User: The target is a DUF2116 family Zn-ribbon domain-containing protein from Bacteroidota, and the binder is an 87-residue minibinder.

Target sequence: MEVRKCPVCENELRGRTDKKFCNPSCKSAFHYNAMLEQGQSFYARVDRHLKKNRQLLKKYNKAGKSTVRAAVLIEEGFNPKFFTHYWKNNEGSVYLFVYEFGFLSRMANGKKKYILITWQHYMEKN

Starting binder: QFVFLFHGRLIILVQILEEREDGNVVTVDLYVLAFDRRRRPVANGTLRVEVRKNRNGEYDEQEVLAAIMQRAEDFFRSYFDFLRRHQ

Folding the sequences together gives this model.
Amino acid sequence: MEVRKCPVCENELRGRTDKKFCNPSCKSAFHYNAMLEQGQSFYARVDRHLKKNRQLLKKYNKAGKSTVRAAVLIEEGFNPKFFTHYWKNNEGSVYLFVYEFGFLSRMANGKKKYILITWQHYMEKN
Amino acid sequence: QFVFLFHGRLIILVQILEEREDGNVVTVDLYVLAFDRRRRPVANGTLRVEVRKNRNGEYDEQEVLAAIMQRAEDFFRSYFDFLRRHQ
Repeated sequence: MEVRKCPVCENELRGRTDKKFCNPSCKSAFHYNAMLEQGQSFYARVDRHLKKNRQLLKKYNKAGKSTVRAAVLIEEGFNPKFFTHYWKNNEGSVYLFVYEFGFLSRMANGKKKYILITWQHYMEKN
Repeated sequence: QFVFLFHGRLIILVQILEEREDGNVVTVDLYVLAFDRRRRPVANGTLRVEVRKNRNGEYDEQEVLAAIMQRAEDFFRSYFDFLRRHQ
């Protein structure tokens, strides 16, 4: 009779049969070690995501400010979890940037949309 | 899991470990891992951030990401100042 064990700490897993890790720390350590074992691919994967995201944001950023349905960007490969920095406007809204192109999610008429903007020099000042 | 490039020098990986709710405030525990350009881990740790729920009773992921980036800036500020002085 086999005892299910956590792949990180090797303690017995108790509870639900779909549980894979004892706790969140073990889960994080597992993913950290997996990324280290990937070696060169981690940096290249991040770079690929950022390049793709920048290309898509540039494509849909017409005339310096535009709005696009999130589904359109996501379908074409945009991954909003990869970005380089943020900027908060005077009203407290947070724009995420992929280099010079920024995006902000909003709901409009029941659909998720991205408001796209371009980096301006004044945003460099805190 | 979120990934960002901090000040053009570090790749920051963030994982949400746990979310807890107390009224209108959500406390989020995070694991943070920083890599340098040679893909060596140079720092890790856990952070706790508090985020206020929106009108729908949910928290905004972009607010969490901004809070993480602010905490990363504060945490790494002395490291970047050190690098600047020893150029």

How does this design sit on the target?

Reply: The model finds no reliable placement for it. Every structure and binding verdict here is predicted from a modelled interface, not measured. Each design is compared with the reference, the best so far, which is initially this sequence.

User: What does F4H do in the binder?

Reply: Phe4, in the first strand, has no assignable partners while the binder is unplaced. Computed binding stays about level. The histidine version is also unplaced, and the substitution is not kept.

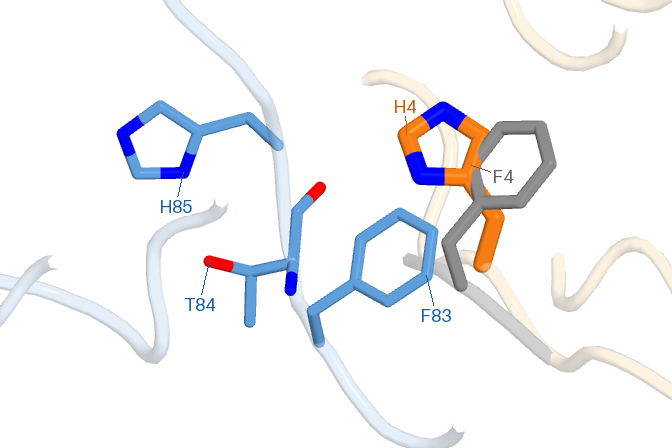
F4H near target Phe83, Thr84 and His85, with the old side chain gray, the new one orange and target residues blue. In every panel, a dashed line is a polar contact in that particular model; a bond that most other predictions lack is treated as absent in the text.

User: And L17I?

Reply: Binder Leu17 lies in the second strand, with no dependable contacts. The calculation has no real preference. Moving the side chain's branch point leaves the placement uncertain, so leucine stays.

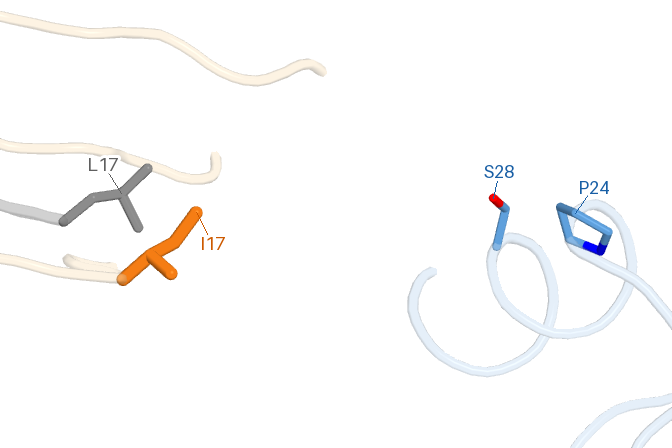
L17I with target Pro24 and Ser28.

User: What about P41L?

Reply: Pro41 sits in a binder loop, its partners likewise unknown. Predicted binding is about the same. Leucine allows more backbone freedom, but no clear binding mode emerges and the reference stands.

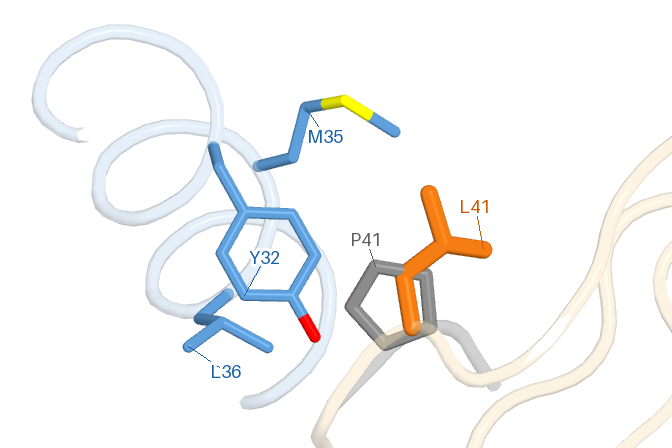
P41L with target Tyr32, Met35 and Leu36.

User: How does F2Q fare?

Reply: Phe2, in the binder's first strand, has no established contacts either. Computed binding hardly moves. Trading the ring for a polar amide does not settle the binder, so the starting design remains the reference.

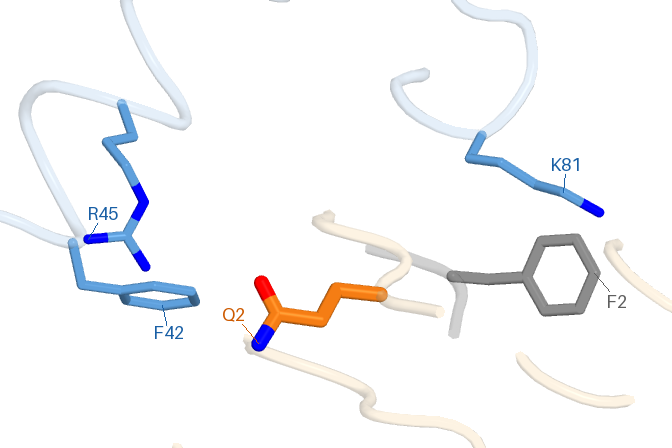
F2Q with target Phe42, Arg45 and Lys81.

User: What happens with F6K?

Reply: Phe6 is on the same strand, also without defined partners. The substitution is favored by the calculation, and this design becomes the reference. The binder now has a discernible position, with Lys6 grazing target Phe83, Thr84 and Tyr99. A flexible, charged side chain may suit this spot better than a ring, though such light contacts explain little.

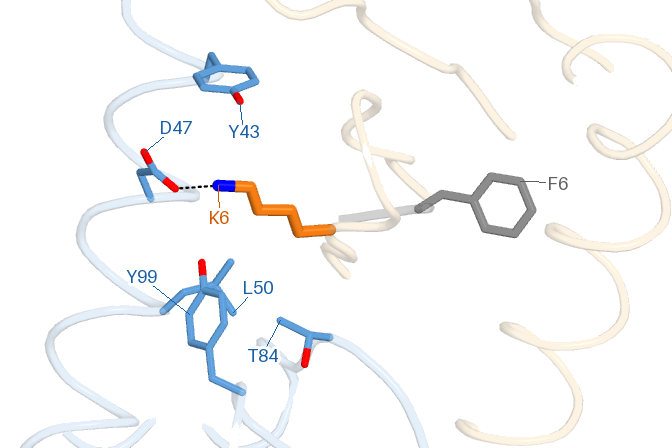
F6K, with the old binder overlaid on the new pose, beside target Tyr43, Asp47, Leu50, Thr84 and Tyr99.

User: And E63Q?

Reply: Glu63, in the binder's helix, rests against target Val94. Predicted binding is essentially unchanged, and the reference stays. Gln63 makes no lasting contact, binder Gln62 loses a hydrogen bond to target Ser105, and binder Gln70 stops packing against target Tyr86, all at no evident net cost.

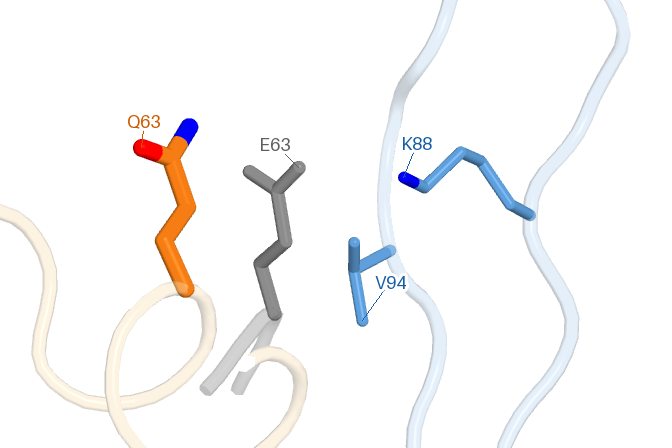
E63Q with target Lys88 and Val94.

User: What do F4L and L13K do together?

Reply: Binder Phe4 lies against target Val46, while Leu13, in the second strand, touches target Met35 and Phe42. The modelled interface deteriorates, and both are dropped. The binder again lacks a reliable placement. Shrinking one hydrophobic side chain and charging another probably weakens the fit to this nonpolar patch, but their effects cannot be separated.

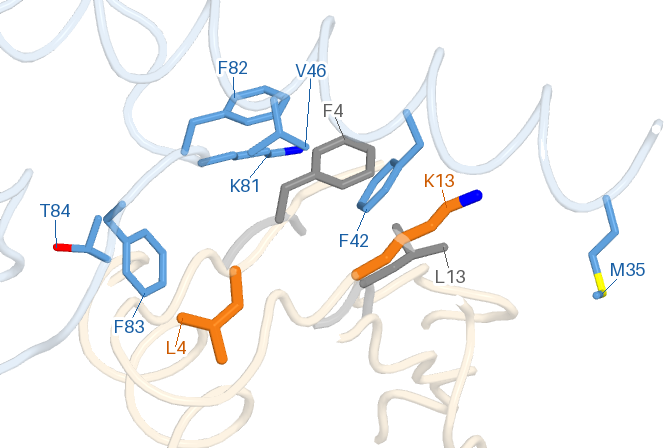
F4L and L13K with target Met35, Phe42, Val46 and Lys81 through Thr84.

User: What about Q62F with F82R?

Reply: Both are in the binder's helix. Gln62 hydrogen-bonds to the backbone of target Val94, Phe103 and Ser105 and to the Ser105 side chain, and nestles against Leu96 and Phe103 through Ser105. The binder's Phe82 has no persistent partner.

Computed binding goes up, and both substitutions carry forward. Phe62 covers target Val94, Leu96, Phe103, Leu104, Ser105 and Tyr114, while Arg82 makes no regular contact. An aromatic ring plausibly suits this largely hydrophobic surface enough to repay the lost hydrogen bonds, although this design does not isolate it.

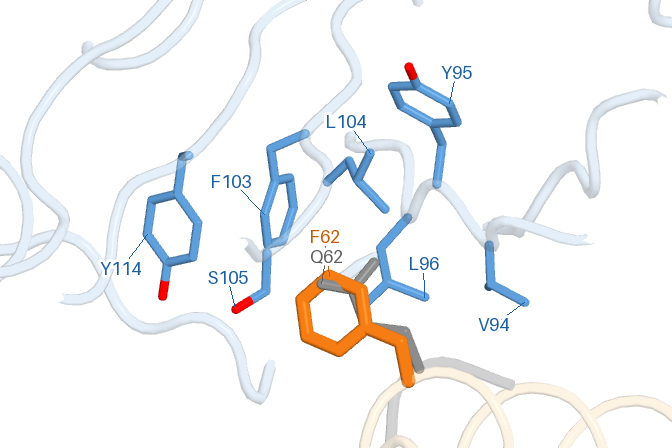
Q62F with target Val94, Leu96, Phe103, Leu104, Ser105 and Tyr114.

User: How does Q70D compare?

Reply: Gln70, on the binder's helix, hydrogen-bonds to target Tyr86. Predicted binding is stronger, making this the reference. Asp70 keeps that bond and also packs against the tyrosine. The shorter, charged side chain may be a better-placed acceptor for the hydroxyl.

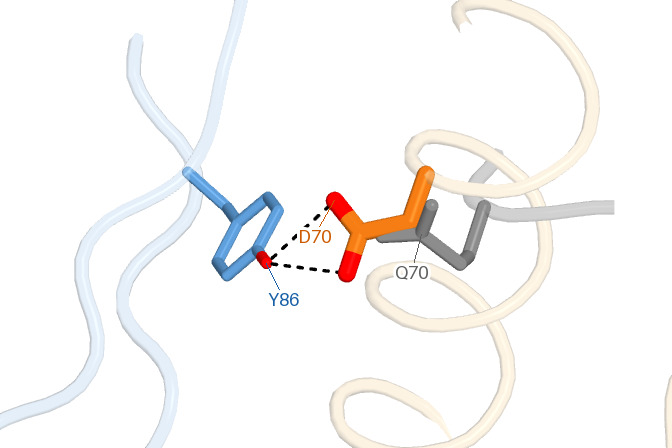
Q70D with target Tyr86.

User: And L5V?

Reply: Leu5, in the binder's first strand, leans on target Phe83. Valine is disfavored by the calculation and is not kept. It only brushes target Leu50, Phe83 and Thr84, and the binder shifts. Binder Phe4 leaves target Phe82, binder Lys6 loses a salt bridge to target Asp47, and binder Arg39 stops packing against target Gln40. Valine is probably too short to hold the strand in place.

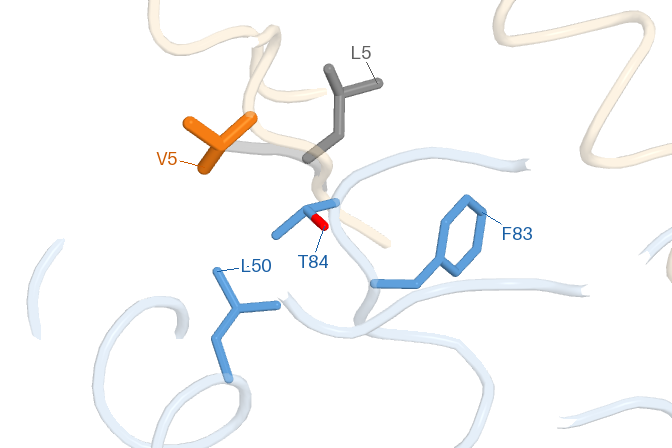
L5V with target Leu50, Phe83 and Thr84.

User: What does V32L do?

Reply: Val32, in the binder's third strand, has no consistent contact with the target. Computed binding goes down sharply, so valine stays. Leu32 has none either. Binder Glu61 gains a salt bridge to target Lys112, while binder Pro41 parts from target Tyr32. These changes do not readily explain so large a drop; leucine may disturb the binder's own packing.

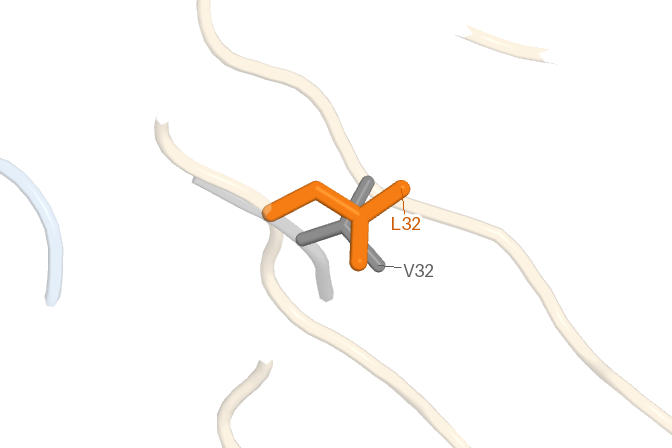
V32L, with no target residue close enough to draw.

User: What about F62M?

Reply: The binder's helical Phe62 lies across target Val94, Leu96 and Phe103 through Ser105. Predicted binding is much weaker, and the reference holds. Methionine reaches the same residues, and the bridge from binder Glu61 to target Lys112 appears again without compensating. A broad, rigid ring seems to fill this site better than a flexible chain, which also fits the earlier glutamine result.

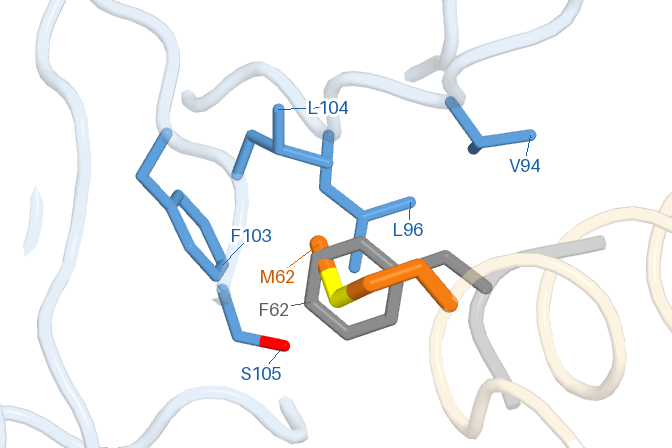
F62M with target Val94, Leu96, Phe103, Leu104 and Ser105.

User: And D70G?

Reply: Binder Asp70 both hydrogen-bonds to and presses against target Tyr86. The modelled interface deteriorates greatly, so aspartate is retained. Glycine scarcely reaches the tyrosine, and binder Pro41 loses target Tyr32. The missing side-chain interaction is the likely cause, and glycine may also loosen the helix.

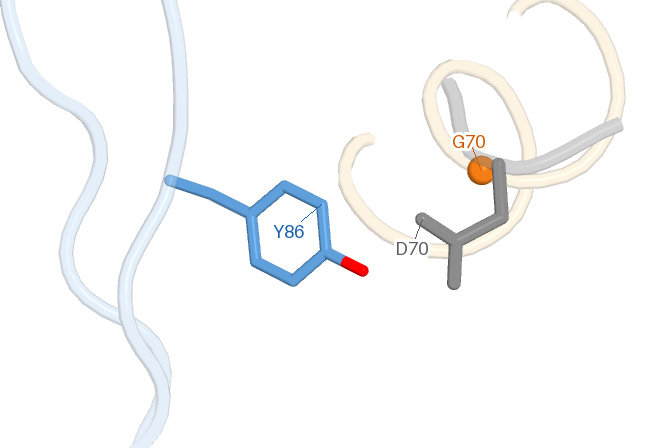
D70G with target Tyr86.

User: What comes of combining L5M, R39S, E63Q and M69H?

Reply: Binder Leu5 contacts target Phe83. Arg39, in a binder loop, hydrogen-bonds to the backbone of target Gln40 and lies against Gln40 and Tyr43. On the binder's helix, Glu63 skims target Gly92 and Val94, and Met69 meets target Phe83, His85 and Tyr86.

The combination is strongly favored by the calculation and becomes the reference. Met5 keeps Phe83, Ser39 hydrogen-bonds to the Tyr43 backbone, Gln63 stays peripheral, and His69 touches Phe83 and Tyr86. Binder Leu65 gains target Leu96, while binder Leu33 and Pro41 leave target Tyr32. The loop and helix may seat better, but no single substitution can take the credit. E63Q alone makes little difference in its earlier setting.

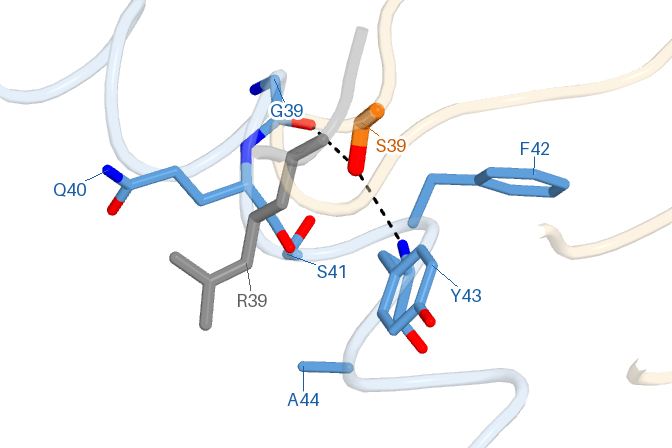
R39S with target Gly39 through Ala44, including Gln40 and Tyr43.

User: How does I11L fare?

Reply: Ile11, in the binder's second strand, sits against target Tyr43 and Val46. Computed binding goes down, and isoleucine stays. Leucine keeps both partners and adds target Phe42, while binder Leu13 and Phe35 gain target Tyr32 and Leu36, respectively. The added contacts do not explain the decline; perhaps beta-branched isoleucine supports the strand better.

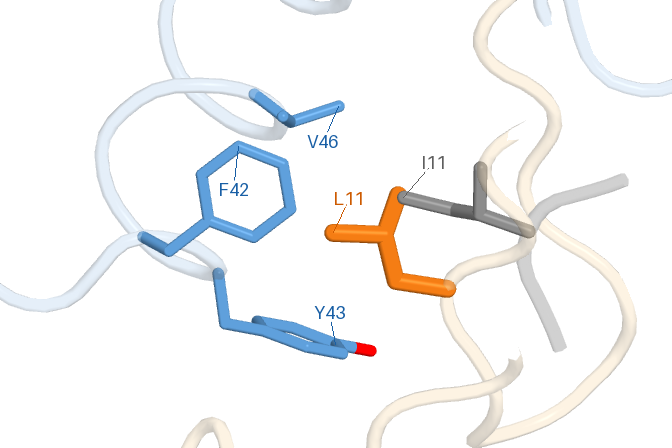
I11L with target Phe42, Tyr43 and Val46.

User: And S78R?

Reply: Ser78, on the binder's helix, makes no sustained target contact. The modelled interface is about as good as before, so the reference is unchanged. Arg78 also finds no partner, which probably accounts for this, even though binder Phe4 picks up target Met35 and binder Ile11 picks up target Phe42.

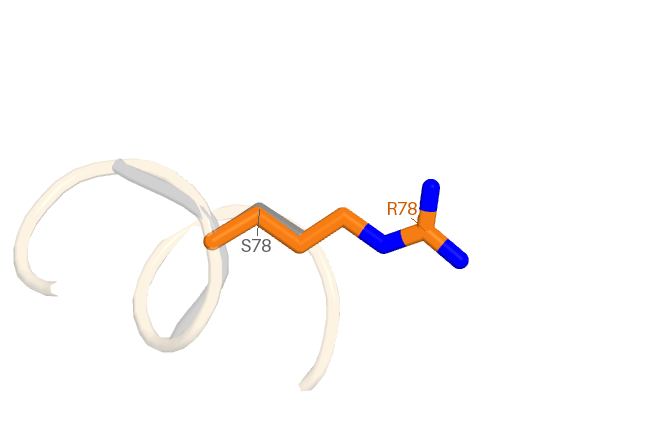
S78R, with the old binder overlaid on the new pose and no target residue near enough to draw.

User: Which design is best overall?

Reply: The one carrying L5M, F6K, R39S, Q62F, E63Q, M69H, Q70D and F82R. Its predicted binding is far stronger than the starting design's, and its interface is modelled with confidence.

Final binder: QFVFMKHGRLIILVQILEEREDGNVVTVDLYVLAFDRRSRPVANGTLRVEVRKNRNGEYDEFQVLAAIHDRAEDFFRSYFDRLRRHQ

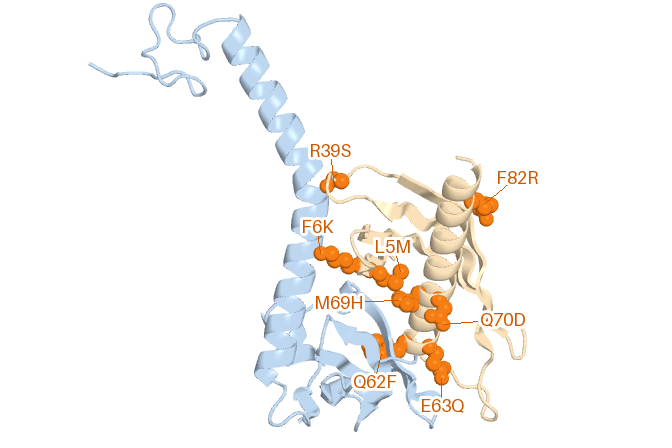
The final complex, with the target pale blue, the binder pale orange and side chains that differ from the start as orange spheres.

User: What does this target want from a binder?

Reply: The predictions favor a strand that pairs with the target's backbone at Lys81 and Phe83, through binder Phe4 and Lys6. Along it, they favor a large hydrophobic residue at position 4 against target Phe42, Val46 and Phe82, and leucine or methionine at 5 to reach target Phe83. Lysine at 6 lies along target Tyr43 and Leu50 and forms a salt bridge with Asp47. Nearby, binder Ile11 covers target Tyr43 and Val46, binder Phe35 meets target Phe42, and binder Arg9, Arg37 and Ser39 gather around target Tyr43.

On the helix, they favor an aromatic ring at 62 over target Val94, Leu96 and Phe103, and a short hydrogen-bond acceptor, aspartate, at 70 for target Tyr86. Binder Leu65, Ala66 and His69 pack between these sites.

They disfavor shortening position 5, replacing the ring at 62 with methionine, stripping the side chain from 70, and combining F4L with L13K. Even a mild change to leucine at strand position 11 or 32 weakens predicted binding, so neither extra contacts nor distance from the target makes a substitution safe.